Mutational analysis of a minibinder against a Peniophora YCII-related domain-containing protein

The starting design was a 65-residue minibinder that lay against its target through an N-terminal loop and its first and third helices. The target was a YCII-related domain-containing protein from an unclassified Peniophora. All structures and binding outcomes were computed, not measured.

Target sequence: MSAGAANLTSATTPSVKHKFVVWAPDQVDALTRRLSVREAHLKGAGQLKEKGILLYGGATLTPESIAAIQPSEKKMTGSMLLYEAESIDVIREIIEKDVYYVNNVWDTGKIVIAPFVGAMPWPAN

Starting binder sequence: MPFEWTDEEFRIAAGELLERLEKRGDPESARALRRIIEEFEASGNLEEARRKLQALVRELERRAS

Predicted structure:
């Protein structure tokens, strides 16, 4: 028994994925721009979620928002996103093409992208 | 399961915008936004509320240009 030369395989896709956390503060006075492109941002996020790349996300708030009783007293300050992908370069490309990046909703000079290892099981749902 | 607004996200975003419109003295836009919020609270129809909010916000950006 032996493997013949005719057993050449096609190119393999990497199967190893890593987790990345992204914290993306908003620009000053970004609220109207954030809201005007939010539907497009969610469409992109939905596609990434279907592909298993985007795992979690949401808007960050001011600390004062925790004590606020009225919604009008809460203030959005940016985004927090969690991804799983083959490399940080994939995440950078995703972030740099995001409508929030392109439209200066995010303060692009302050975006943090870091590889991430979890200390507990990933939440379901 | 699409990635969607939650009621909480909508209330925060709409509330923050309403406060801003009231402070800058745009009562027509503030009244329009109040109506969107009131309709959402009465009906629970988040999809309609977010579409109306989007339309209002795009109009506000056109006026500011």
């Amino acid at each position: 028994m032996s493997a013949g030369a005719a057993n050449l395989t096609s190119a393999t896709t990497p199967s190893v994925k890593h987790k990345f956390v992204v914290w993306a503060p908003d620009q000053v006075d970004a609220l109207t721009r954030r809201l005007s492109v939010r539907e497009a941002h969610l469409k992109g996020a939905g596609q990434l979620k279907e592909k298993g790349i985007l795992l979690y996300g949401g808007a960050t708030l001011t600390p004062e928002s925790i004590a606020a009783i009225q919604p009008s007293e809460k203030k959005m300050t940016g985004s927090m996103l969690l991804y799983e992908a083959e490399s940080i370069d994939v995440i950078r490309e995703i972030i740099e093409k995001d409508v929030y990046y392109v439209n200066n909703v995010w303060d692009t000079g302050k975006i943090v992208i870091a590889p991430f290892v979890g200390a507990m099981p990933w939440p379901a749902n | 399961m699409p990635f969607e607004w939650t009621d909480e996200e909508f209330r925060i975003a709409a509330g923050e915008l309403l406060e801003r419109l009231e402070k800058r003295g745009d009562p027509e836009s503030a009244r329009a936004l109040r109506r969107i919020i009131e309709e959402f609270e009465a009906s629970g129809n988040l999809e309609e509320a977010r579409r109306k909010l989007q339309a209002l916000v795009r109009e506000l950006e056109r006026r500011a240009s």

The binder's loop and helix 3 rested mainly on the target helix around Leu35, while helix 1 also reached the target's Lys74–Met76 loop. Each trial mutated the best binder so far, termed the parent.

Trial 1 introduced p.Ala13Val, which was predicted to weaken binding. Ala13, in helix 1, had packed against target Leu35 and Met76, and with valine no reliable complex was obtained. The space may be too tight for a branched side chain.

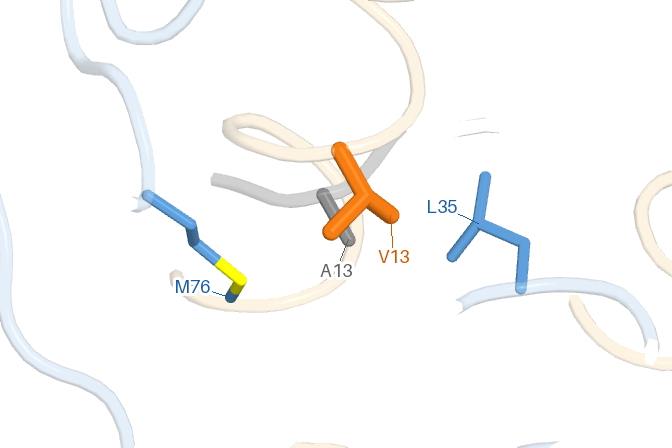
The p.Ala13Val site beside target Leu35 and Met76, with the old side chain gray, the new one orange and target residues blue. Dashes in these pictures mark polar contacts in a single prediction; a bond that most other predictions lack is treated as absent in the text.

In trial 2, p.Arg20Glu was expected to bind about as well as the parent. Arg20, in helix 1, had only grazed target Asp29 and Leu31, and glutamate made no lasting contact, suggesting that charge mattered little here.

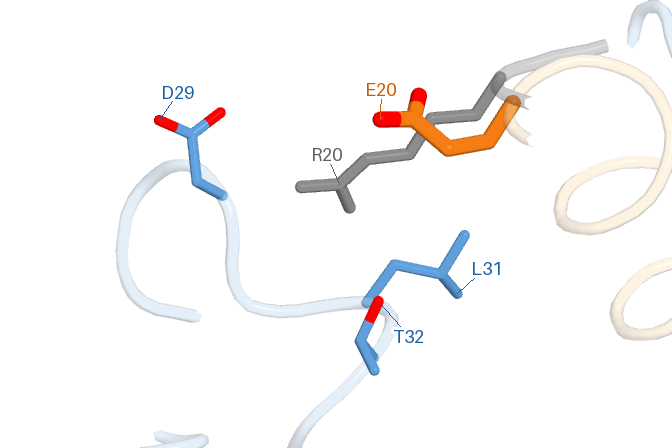
The p.Arg20Glu site with target Asp29, Leu31 and Thr32.

In trial 3, p.Phe3Trp/p.Ile12Leu/p.Val57Ala showed essentially unchanged predicted binding. In the binder's loop, Trp3 traded phenylalanine's contacts with target Leu42 and Ala45 for Lys49, Leu55 and Tyr56. In the helices, Leu12 kept target Lys74 but lost Leu61 and Met76, and the smaller Ala57 lost target Thr32. Gains and losses may have cancelled.

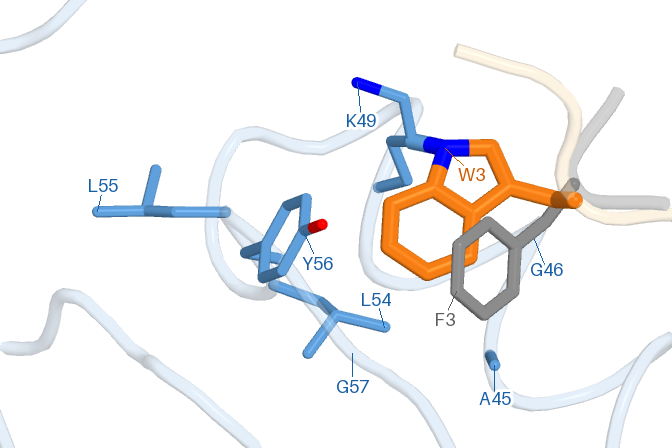
The p.Phe3Trp site with target Ala45, Gly46, Lys49 and Leu54–Gly57.

For p.Arg20Glu/p.Glu61Ala, in trial 4, the forecast was no real change. Position 20 remained peripheral. Glu61, in helix 3, had packed on target Thr32 and hydrogen-bonded to Ser36 and the Arg33 backbone, whereas alanine merely brushed Thr32. Those hydrogen bonds apparently contributed little net benefit.

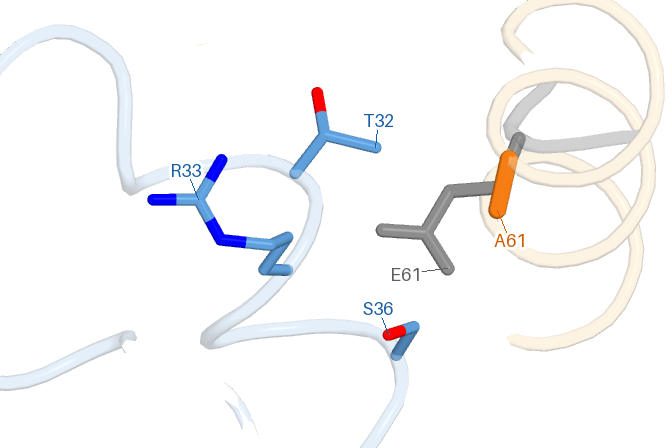
The p.Glu61Ala site with target Thr32, Arg33 and Ser36.

In trial 5, p.Met1Asp/p.Glu16Leu was predicted to bind less tightly than the parent, and gave no dependable pose. The terminal Met1 had hardly reached target Lys49, but Glu16, in helix 1, had packed on target Leu31 and Lys75 and hydrogen-bonded to the Met76 backbone. Leucine's side chain cannot form that bond, making it the likelier cause, although it was not tested alone.

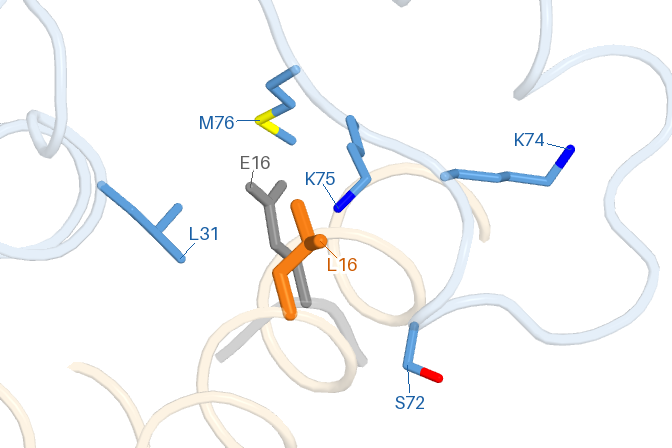
The p.Glu16Leu site with target Leu31, Ser72, Lys74, Lys75 and Met76.

In trial 6, p.Glu61Met showed greatly improved predicted binding. Methionine gave up glutamate's hydrogen bonds and packed against target Thr32 and Ser36. Since alanine had brought no gain in trial 4, a long nonpolar side chain covering this surface probably mattered more than removal of the charge. Binder Trp5 and Glu9 also gained packing on target Gly46 and Met76, respectively. This variant became the parent.

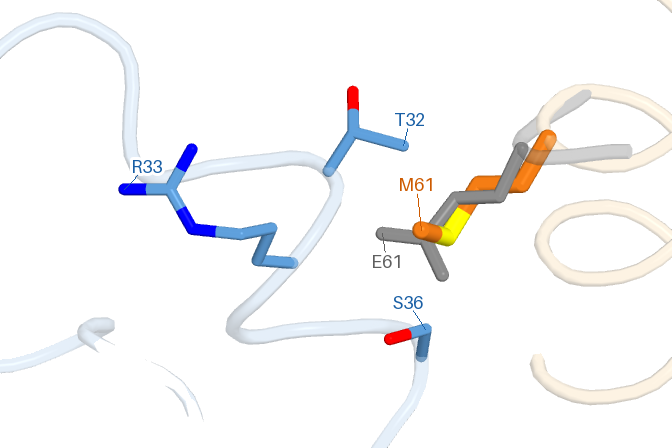
The p.Glu61Met site with target Thr32, Arg33 and Ser36.

Trial 7 tested p.Phe3Tyr/p.Val57Asn, and the predicted result was much weaker binding. Tyr3 lay on target Leu42 and Ala45 instead of Lys49. Asn57 hydrogen-bonded to the target's Thr32 backbone but placed a polar amide against Leu35, where valine had offered a nonpolar surface. That mismatch was a plausible cause, though the two mutations were not separated.

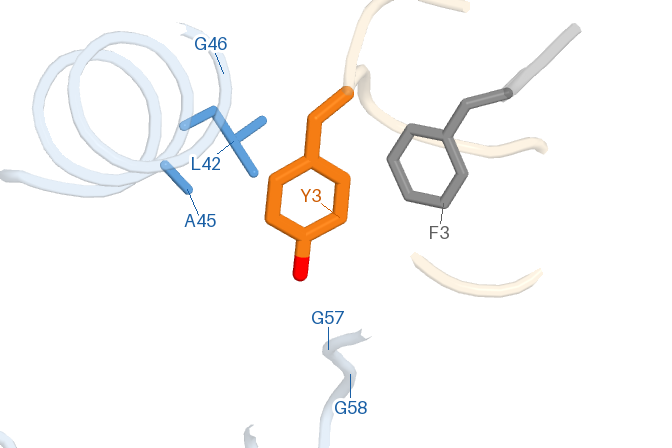
The p.Phe3Tyr site with target Leu42, Ala45, Gly46, Gly57 and Gly58, with the old binder laid onto the new pose.

In trial 8, p.Ile37Val was expected to bind much like the parent. Neither side chain at this helix 2 position made sustained contact with the target, consistent with tolerance of a conservative change.

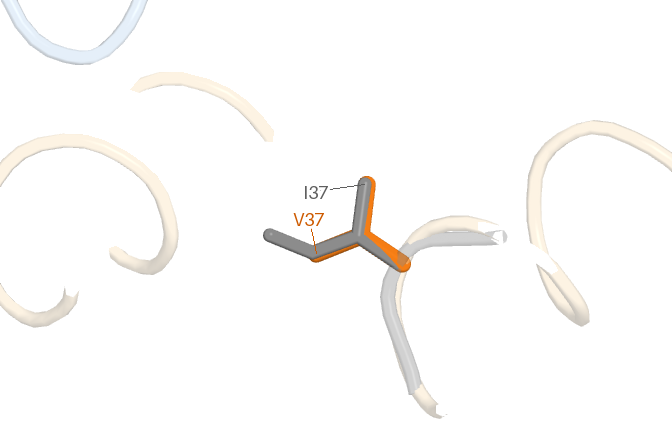
The p.Ile37Val site, with no target residue close enough to draw.

In trial 9, p.Phe10Leu/p.Arg20Glu/p.Leu60Val showed improved predicted binding. Leu10, in helix 1, packed on target Arg38, which phenylalanine had only skimmed. Glu20 touched target Leu31 more loosely than arginine had, and position 60 stayed off the interface. Binder Ala13 also gained packing on target Leu35, and binder Arg58 a hydrogen bond to the target's Ser36 backbone. No single mutation could be credited, and all three were carried forward.

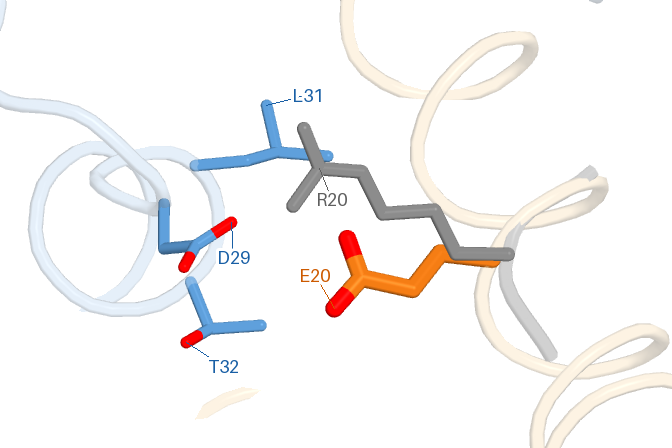
The p.Arg20Glu site with target Asp29, Leu31 and Thr32.

For p.Leu10Ile, in trial 10, the computed outcome was weaker binding. Both side chains packed on target Arg38, so the contacts did not explain the difference. Isoleucine branches closer to the backbone and may have suited the helix less well.

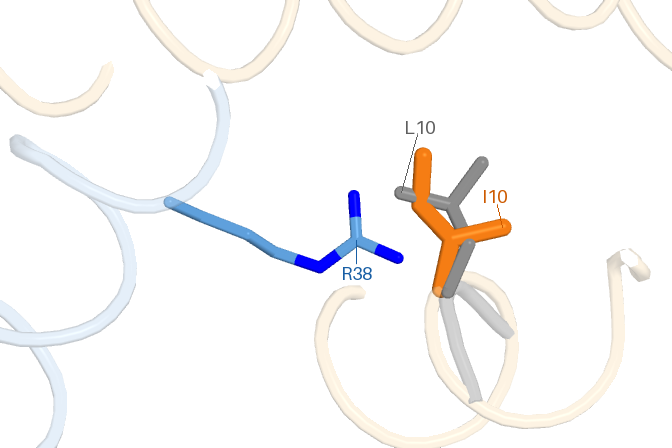
The p.Leu10Ile site with target Arg38.

In trial 11, p.Arg11Leu/p.Glu19Arg/p.Arg50Gly was expected to bind far less tightly than the parent. In helix 1, Leu11 remained marginal near target Pro71, while Arg19 hydrogen-bonded to the backbone of target Ser72 and Lys74, where glutamate had only grazed Ser72. Gly50 removed arginine's packing and salt bridge with target Glu39 and may have destabilized helix 3, plausibly outweighing the new bonds.

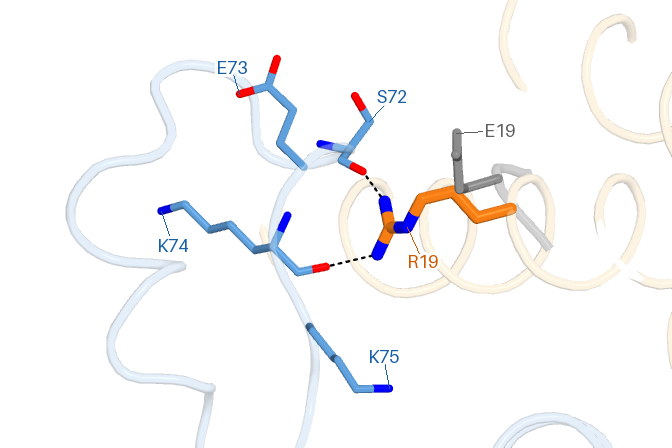
The p.Glu19Arg site with target Ser72, Glu73, Lys74 and Lys75.

In trial 12, p.Glu19Arg/p.Lys23Arg showed stronger predicted binding. Arg19 again bonded to the backbone of target Ser72 and Lys74, and also packed on Ser72 and Glu73. Arginine's reach and hydrogen-bond donors suit exposed backbone carbonyls. Binder Glu9 gained a hydrogen bond to the target's Ala59 backbone, while Leu10 lost its packing on target Arg38. Position 23 made no steady contact with either side chain, so Arg19 was the likelier, though unproven, contributor. Both mutations entered the parent.

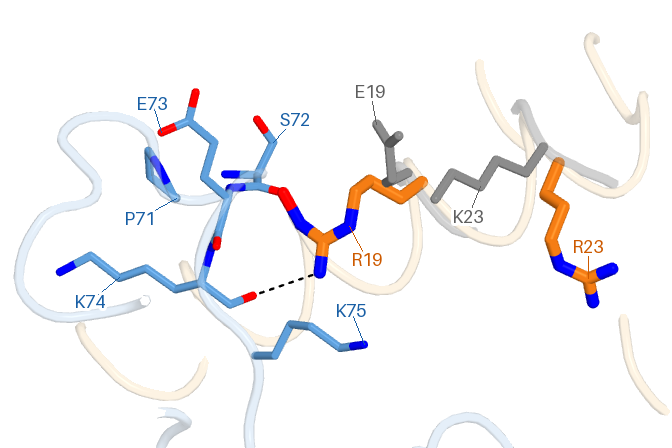
The p.Glu19Arg/p.Lys23Arg sites with target Pro71–Lys75.

Trial 13 made p.Gln54Glu, and the predicted effect was a large loss of binding. Gln54, in helix 3, had packed on target Ser36 and Glu39 and hydrogen-bonded to the backbone of Arg38 and Glu39. Glutamate lost these contacts and put a negative charge beside Glu39, so repulsion probably compounded the missing bonds.

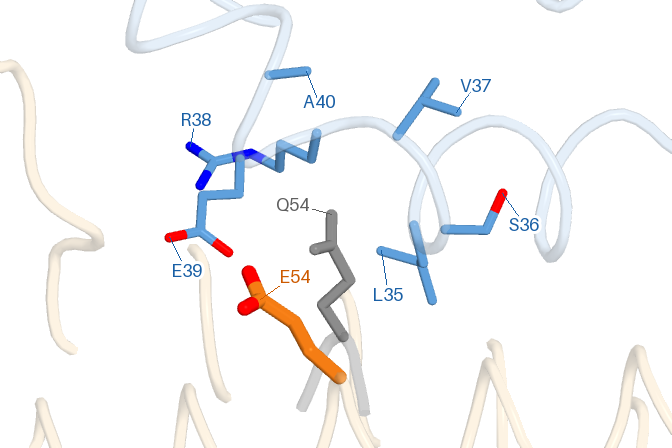
The p.Gln54Glu site with target Leu35–Ala40.

In trial 14, p.Arg11Leu was predicted to bind less well than the parent. Arginine had made only glancing contact with target Pro71, and leucine made none that persisted. Binder Glu9 lost target Ala59 and binder Ala13 lost target Leu35, suggesting an indirect effect on how helix 1 sat.

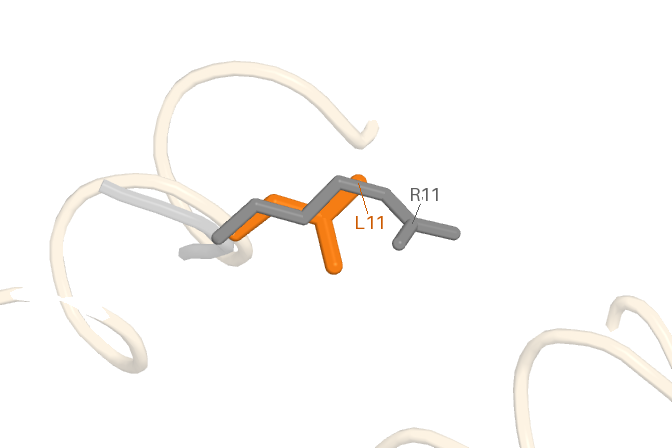
The p.Arg11Leu site, with no target residue close enough to draw.

In trial 15, p.Glu48Arg showed sharply reduced predicted binding. Neither residue at this helix 3 position steadily touched the target, so direct contacts offered no explanation. The charge reversal may have disturbed the binder itself, as its Glu9 lost target Ala59 and its Arg50 lost target Leu42.

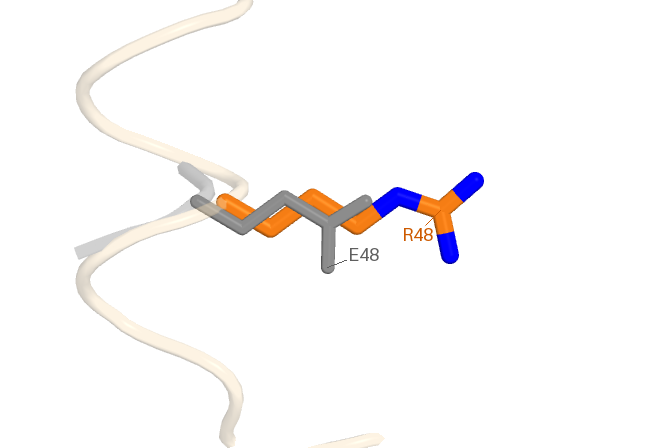
The p.Glu48Arg site, with no target residue close enough to draw.

For p.Leu10Phe/p.Glu16Pro/p.Arg51Lys, in trial 16, the modelled outcome was far weaker binding, with no credible pose. Leu10 and Arg51 had lain only loosely against target Arg38 and Glu39, respectively. Proline removed Glu16's hydrogen bond to target Met76 and probably distorted helix 1, making it the main suspect among the three.

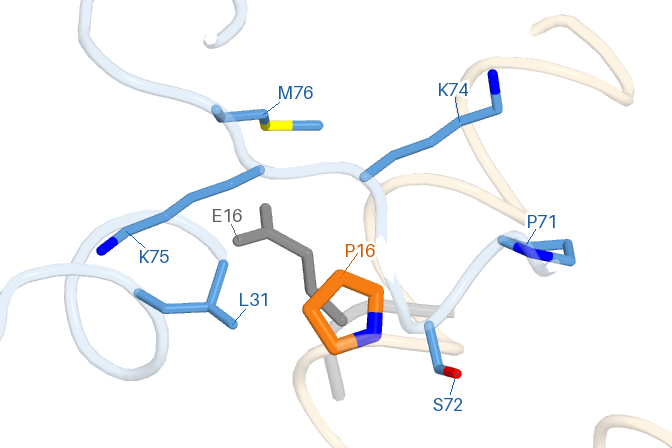
The p.Glu16Pro site with target Leu31, Pro71, Ser72, Lys74, Lys75 and Met76.

The best design was that of trial 12, carrying p.Phe10Leu/p.Glu19Arg/p.Arg20Glu/p.Lys23Arg/p.Leu60Val/p.Glu61Met. It had a confidently modelled interface and was predicted to bind far better than the starting design.

Final binder sequence: MPFEWTDEELRIAAGELLRELERRGDPESARALRRIIEEFEASGNLEEARRKLQALVREVMRRAS

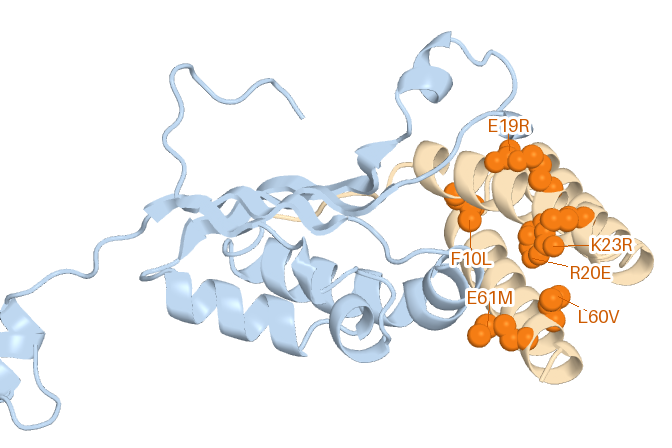
The final complex, with the target pale blue, the binder pale orange and side chains that differ from the start as orange spheres.

Overall, the predictions favored nonpolar cover for the target surface around Thr32, Leu35 and Ser36, supplied by a long methionine at binder position 61, a small alanine at 13, and Leu17 and Val57. They favored binder Glu16 and Arg19 for bonding to the backbone of the target's Ser72–Met76 stretch, and neutral Gln54 and positive Arg50 beside target Glu39. The binder's aromatic Phe3 and Trp5 covered the patch around target Gly46, and its Glu9 paired with target Arg34 and Arg38, although these roles were not tested in isolation.

The predictions disfavored valine at binder position 13, isoleucine at 10, leucine at 11, a negative charge at 54 and arginine at 48. On the weaker evidence of combined mutations, they also argued against replacing Glu16, putting glycine at 50 or making position 57 polar.